Nanobody edits against a DUF4286 family protein

The target is a DUF4286 family protein from the Bacteroidota/Chlorobiota group.

Target sequence: MTIYEVTINIQQDAATEYEAWLREHIGQMLQLQGFLSATWTTAEEAEGGTVTHCVHYFLRDRDALQHYFLHHAEAMRQEGVRLFGGKFTATRRVLNVKEQW

Starting nanobody, numbered sequentially: EVQLAESGGGLVEPGGSLRLSCAASGRISFILSMGWGRQAPGKQRELVATIIGGGLTKYVDSVKGRFTISRDNAKNTVYLQMNSLKPEDTAVYYCNADALLDSGWFEESWGQGTQVTVSS

Here is the predicted structure of the unmutated complex.
Amino acid sequence: MTIYEVTINIQQDAATEYEAWLREHIGQMLQLQGFLSATWTTAEEAEGGTVTHCVHYFLRDRDALQHYFLHHAEAMRQEGVRLFGGKFTATRRVLNVKEQW
Amino acid sequence: EVQLAESGGGLVEPGGSLRLSCAASGRISFILSMGWGRQAPGKQRELVATIIGGGLTKYVDSVKGRFTISRDNAKNTVYLQMNSLKPEDTAVYYCNADALLDSGWFEESWGQGTQVTVSS
Repeated sequence: MTIYEVTINIQQDAATEYEAWLREHIGQMLQLQGFLSATWTTAEEAEGGTVTHCVHYFLRDRDALQHYFLHHAEAMRQEGVRLFGGKFTATRRVLNVKEQW
Repeated sequence: EVQLAESGGGLVEPGGSLRLSCAASGRISFILSMGWGRQAPGKQRELVATIIGGGLTKYVDSVKGRFTISRDNAKNTVYLQMNSLKPEDTAVYYCNADALLDSGWFEESWGQGTQVTVSS
């Protein structure tokens, strides 16, 4: 099992609209081949004028995630940029699940 | 970290052509996309052309039919052929790459930029 982690910092003045969009976006991601589930969290942050969202997408395996990168990632990333560009930053990483308790 | 090495900018008359190139290097596991952005004086940087790993290309409307992006995957190098250049194409052109590093992190990188000036 592989985790695709996406961490977003969104400006306060777009935070409500971004949250509504992100909920729909996660639903769309979960329709893609090899996506099993997602965990959506927010950070306990006080200042900086941003809100932090972190989504962990759980994929069947690393090959399923590679298929997403090759066929879907650009289009899915560009939708967020089109709607909220200039108001958010994103960081992304790949994690491999070692054990789950 | 990804390093981007750009070349090919210069001064050209309206209607002329230039070819930009950019090579990516570093501890790269996978390049999601490469492309070119530009920034004219007093304006925000805009993406101009992008090519993704599968060869799909995307252009802003103002350059469609005049600019062609291409990639040499063996060299991790992207090219921008700019034809029928207009004064409004004058800008600093920046190479852009989005890559998965060996560390497991994605990194978006921008080059140092190369000046393109279209003037009579």

Every structure and binding outcome here is a computational prediction, not a measurement.

Candidate 1. If L32W, G104N and F106M are made, binding is likely to be far poorer than for the starting template. The variant cannot be placed reliably. In the template, L32 (CDR1) rests against target F69, A73 and R77, while G104 and F106 (CDR3) form backbone hydrogen bonds with target strand residues V94 and R92. Any of the edits could disturb this fit.

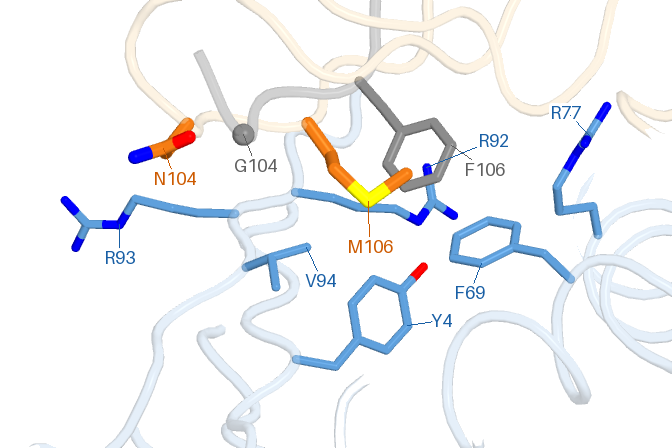
F106M and G104N near target F69, R92 and V94, with old side chains gray, new ones orange and target residues blue. Throughout, dashed lines are the polar contacts of just the one model drawn; the description keeps to bonds found in a majority of the models.

Candidate 2. With L32Y and E108K, the nanobody is predicted to outperform the template. Y32 keeps leucine's contacts and adds hydrogen bonds to target E74, including its backbone. Binder K58 also reaches E74, while position 108 (CDR3) has no lasting contact either way. Tyrosine's pairing of ring and hydroxyl plausibly helps, though neither edit is isolated. Both enter the template.

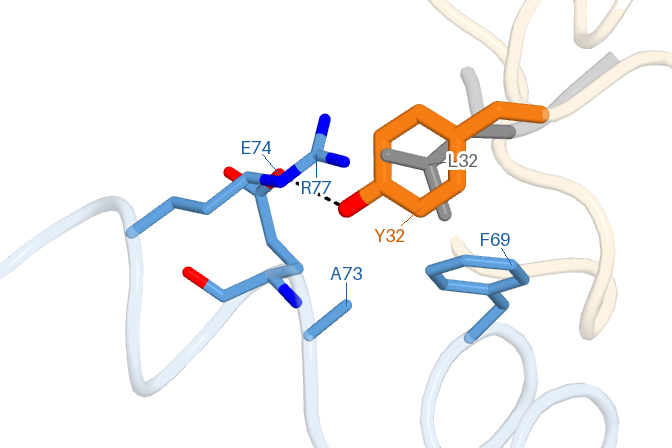
L32Y with target F69, A73, E74 and R77.

Candidate 3. The L100F, F106V variant is predicted to bind far more weakly than the template. In CDR3, F100 extends from target V94 to L65 and F69, and V106 keeps the old contacts. Despite some gains elsewhere, binder F30 loses target F69, and Y32 loses A73 and the E74 backbone bond. Reshaping CDR3 seems to unsettle CDR1.

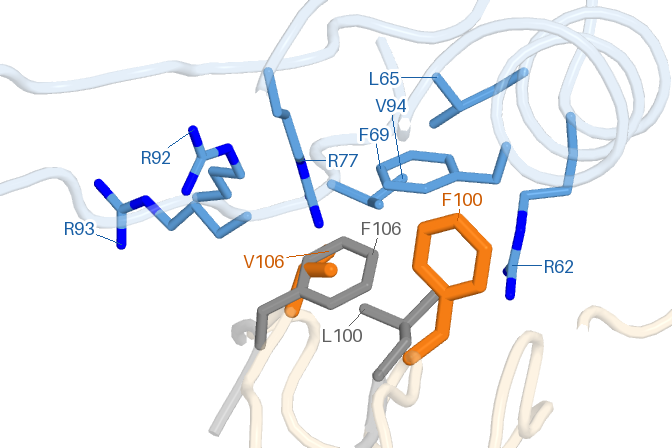
F106V and L100F near target L65, F69, R92 and V94.

Candidate 4. Carrying F30I, the binder is expected to bind much worse than the template. F30 (CDR1) lies across target helix residues Q66, F69 and L70, whereas isoleucine only grazes R62 and Q66. Y32 also loses its hydrogen bonds to E74. The broad ring probably both covers this largely hydrophobic patch and steadies the loop.

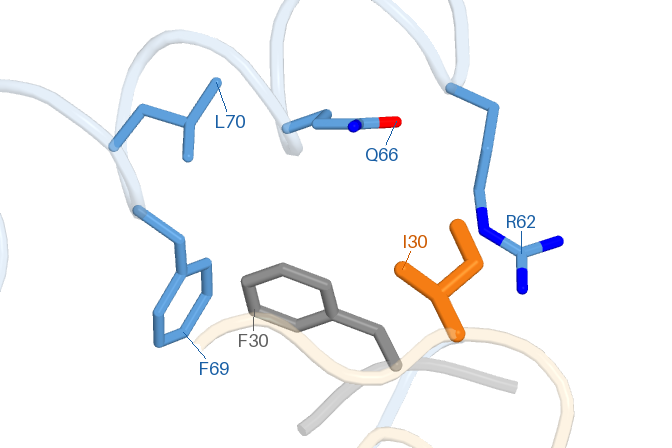
F30I with target R62, Q66, F69 and L70.

Candidate 5. For Y32L with W105T, predicted affinity is far below the template's. No dependable binding mode emerges. Leucine lacks the hydroxyl for bonding to target E74, and threonine is much smaller than the CDR3 tryptophan that lay against target R92 and R93. The starting design had a defined interface with L32, which casts suspicion on W105T without isolating it.

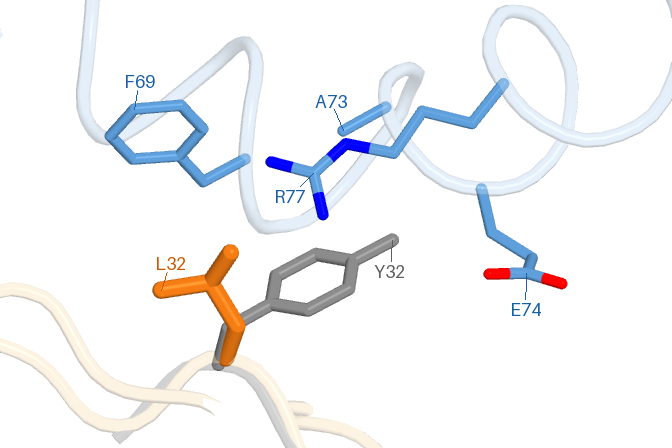
Y32L, overlaid on the earlier pose, with target F69, A73, E74 and R77.

Candidate 6. Judged against the template, the G54K variant's predicted hold is firmer. G54 (CDR2) only brushed target L70. K54 makes a backbone-to-backbone hydrogen bond with it and leans on H71. That bond needs no particular side chain, so the benefit may come from how the loop sits. G54K joins the template.

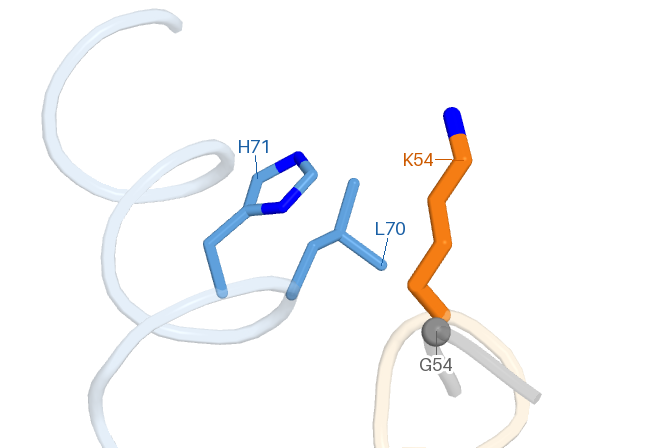
G54K with target L70 and H71.

Candidate 7. If L100I is made, binding is likely to be far poorer. Isoleucine keeps target V94 and adds R62, but binder F30 again loses F69, and Y32 loses A73 and the E74 backbone bond. Branching closer to the backbone may shift the whole nanobody, so size and hydrophobicity alone seem insufficient here.

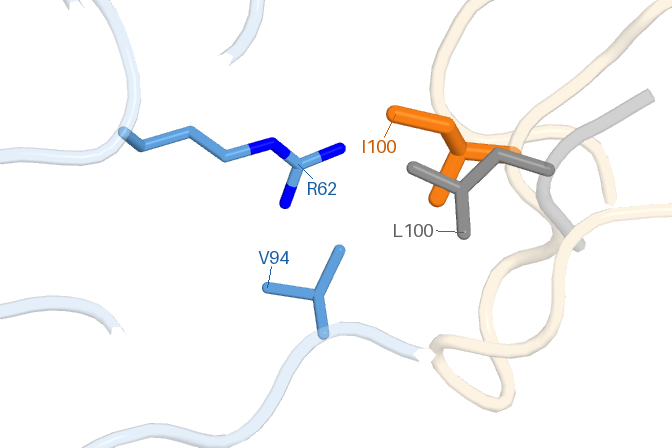
L100I with target R62 and V94.

Candidate 8. The Y32V, G53R, F106D form is predicted to perform far worse than the template. Its position on the target is uncertain. The edits remove tyrosine's ring and hydroxyl, put a long charged chain where a CDR2 glycine skimmed target F69 and L70, and replace a ring against F69 with a carboxylate. Each could be costly.

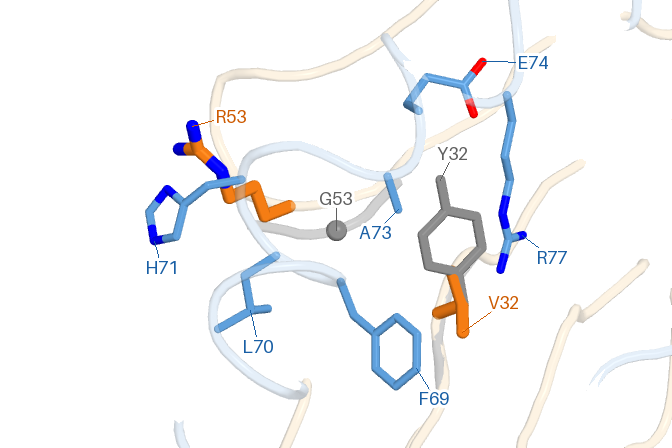
Y32V and G53R, overlaid on the earlier pose, with target F69, L70, E74 and R77.

Candidate 9. With Y32F, I52L and K54I, predicted binding is much weaker than the template's. F32 retains only target F69. L52 (CDR2) loses isoleucine's close fit against E74, and I54 touches L70 without the backbone bond. Binder L56 and K58 also leave E74. The pattern suggests that hold on E74 matters, though the edits cannot be separated.

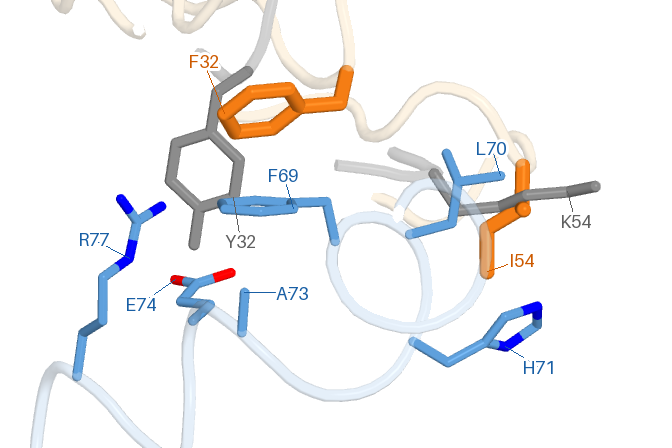
Y32F and K54I with target F69, L70, H71 and E74.

Candidate 10. Carrying T57I, the binder is expected to bind worse than the template. Neither residue at this CDR2 position keeps steady contact with the target, so the contacts do not explain the loss.

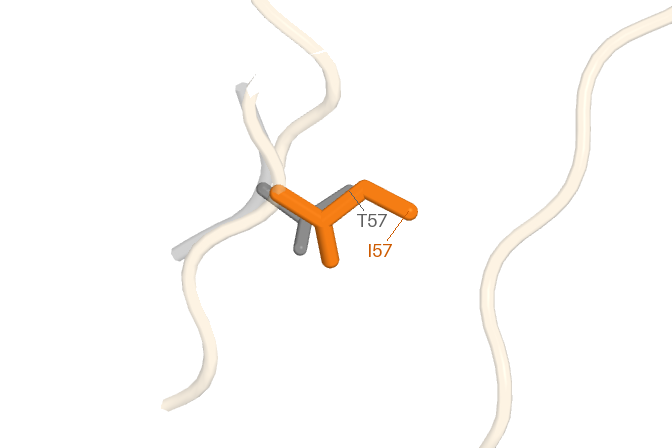
T57I, with no target residue close enough to draw.

Candidate 11. For F30H, Y32H and G104S together, predicted affinity is far lower. No trustworthy complex results. Histidines offer smaller, more polar rings to the surface around target F69, and serine may restrict the backbone that bonds to V94. Their separate effects are unknown.

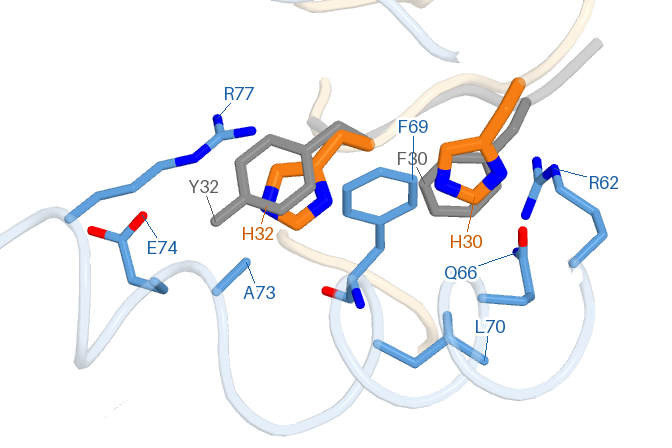
Y32H and F30H, overlaid on the earlier pose, with target Q66, F69, L70 and E74.

Candidate 12. Beside the template, the Y32V, L56R, W105Y variant has a far looser predicted hold. V32 keeps only target F69. R56 (CDR2) trades contact with E74 for a hydrogen bond to L70's backbone, and Y105 adds T91 and a bond to R93. These gains apparently cannot offset the losses, which include binder F30 on F69, I52 on E74 and K54's backbone bond.

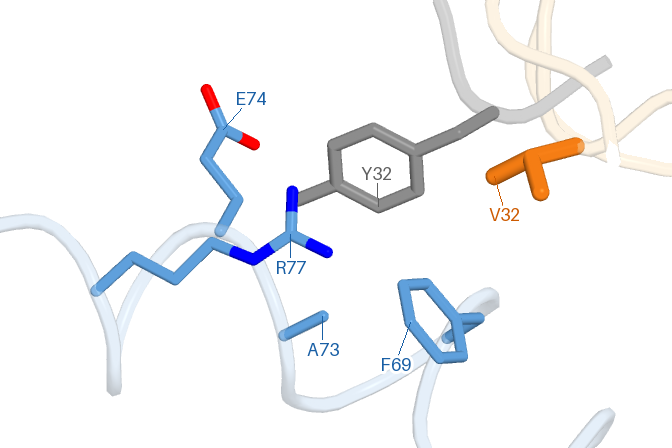
Y32V with target F69, A73, E74 and R77.

Candidate 13. If S29G, F30S and D98Q are made, binding is likely to be much poorer. The modelled placement is unreliable. S29 (CDR1) only grazed target R62, but F30S removes the ring on the helix, and neutral glutamine cannot replace the salt bridge from D98 (CDR3) to target R77. Those are the likelier causes.

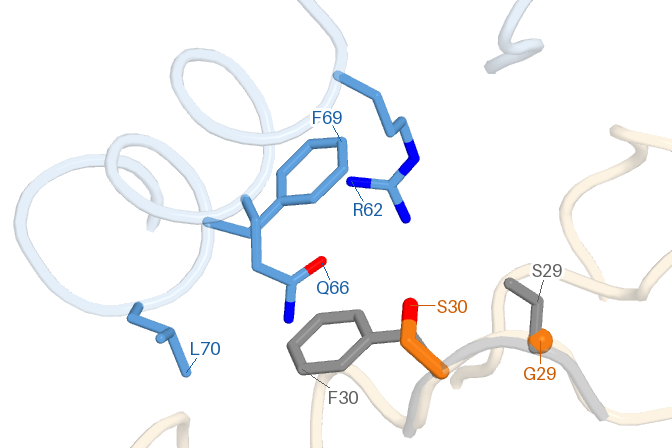
F30S and S29G, overlaid on the earlier pose, with target R62, Q66, F69 and L70.

Candidate 14. The Y32L, D98R, K108R form is predicted to fall far short of the template. No convincing arrangement is found. K108R is a conservative edit at a position without steady contact. However, D98R puts a positive charge where the partner of target R77 was, and Y32L removes the hydroxyl. Charge repulsion is plausible but not isolated.

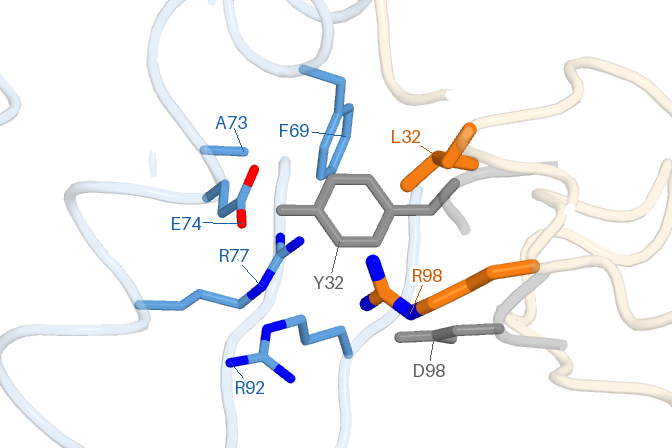
Y32L and D98R with target F69, E74, R77 and R92.

Candidate 15. The K54R variant and the template are predicted to bind about equally. Arginine preserves the backbone bond to target L70 and the contact with H71, adding closer contact with L70 and a hydrogen bond to H71. These extras bring no clear benefit, and the template keeps K54.

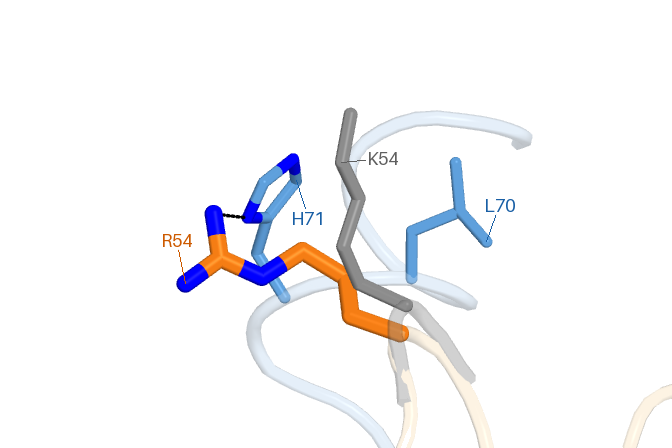
K54R with target L70 and H71.

Candidate 16. Carrying F30L, Y32R and I52V, the binder is expected to bind far worse than the template. It has no well-defined position. Both CDR1 rings on target F69 are gone, a positive charge replaces the tyrosine beside R77, and valine offers E74 less surface. Any of these may contribute.

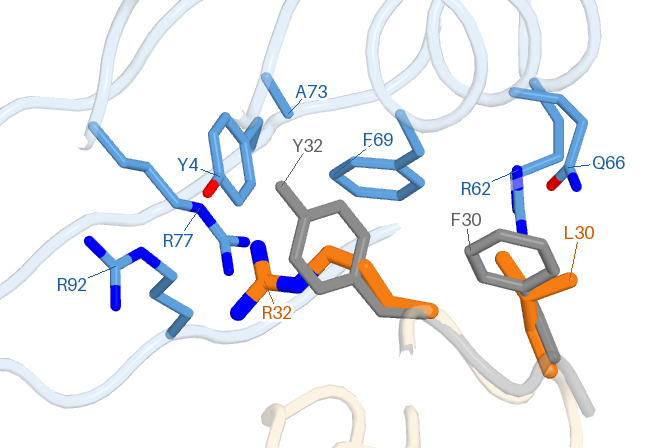
Y32R and F30L, overlaid on the earlier pose, with target Q66, F69, A73 and R77.

Candidate 17. For K54G, L56I and T57I together, predicted affinity is higher than the template's. G54 gives up target H71 but keeps the L70 backbone bond, so that bond does not require lysine. I56 sits against E74 as leucine did, and I57 still has no steady contact. The contacts do not explain the gain. T57I was unfavorable alone, so its neighbors may alter or outweigh its effect. All three edits enter the template.

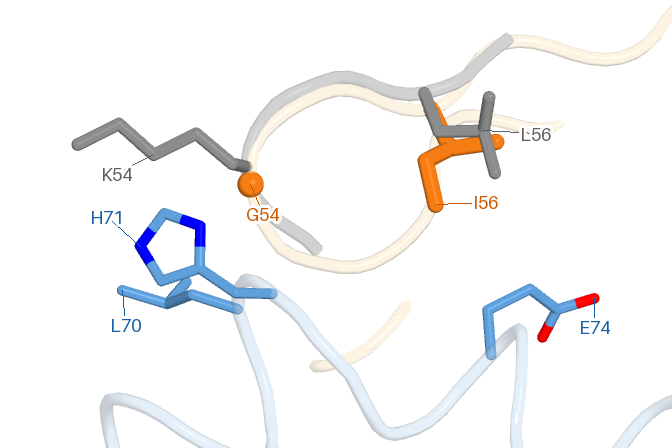
K54G and L56I with target L70, H71 and E74.

Candidate 18. Judged against the template, the F106I variant's predicted hold is far looser. Isoleucine keeps target F69, R92 and the backbone bond, and adds Y4. Yet binder F30 loses F69, and Y32 loses A73 and the E74 backbone bond, as in candidate 3 with valine here. The flat ring may support the orientation that CDR1 needs.

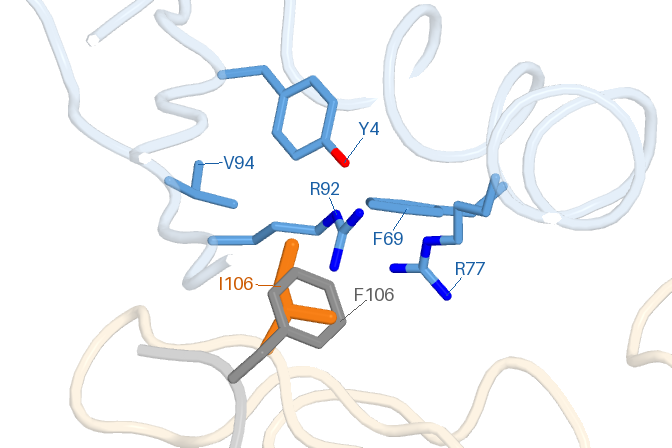
F106I with target Y4, F69, R92 and V94.

Candidate 17 is the best overall, carrying L32Y, L56I, T57I and E108K. Its modelled interface is confident, and its predicted binding is far better than the starting design's.

Final sequence: EVQLAESGGGLVEPGGSLRLSCAASGRISFIYSMGWGRQAPGKQRELVATIIGGGIIKYVDSVKGRFTISRDNAKNTVYLQMNSLKPEDTAVYYCNADALLDSGWFEKSWGQGTQVTVSS

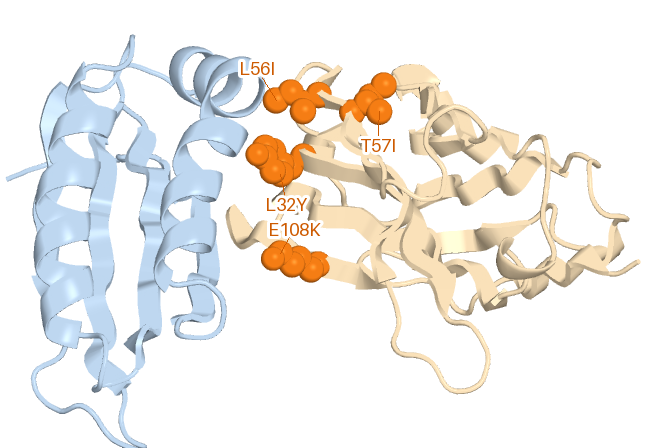
The final complex, with the target pale blue, the binder pale orange and side chains that differ from the start as orange spheres.

The predictions favor a binder that holds the target's helical surface and strand together. Target F69 is central, met by phenylalanines at binder positions 30 and 106 and tyrosine at 32, which also hydrogen-bonds to E74. Binder I52 and I56 supply aliphatic contact with E74, while K58 and D98 form salt bridges with E74 and R77, respectively. Position 54 bonds to L70 through its backbone and accommodates glycine, lysine or arginine. Along the strand, the favored arrangement has L100 against V94, W105 against R93, and backbone bonds from G104 to V94 and F106 to R92.

The clearest edits to avoid are isoleucine at 30, 100 or 106, each predicted to be very costly alone. Replacing Y32 or removing the negative charge at 98 also looks unfavorable, though only in combined edits. New contacts elsewhere do not appear to repay loosening CDR1 from F69 and E74.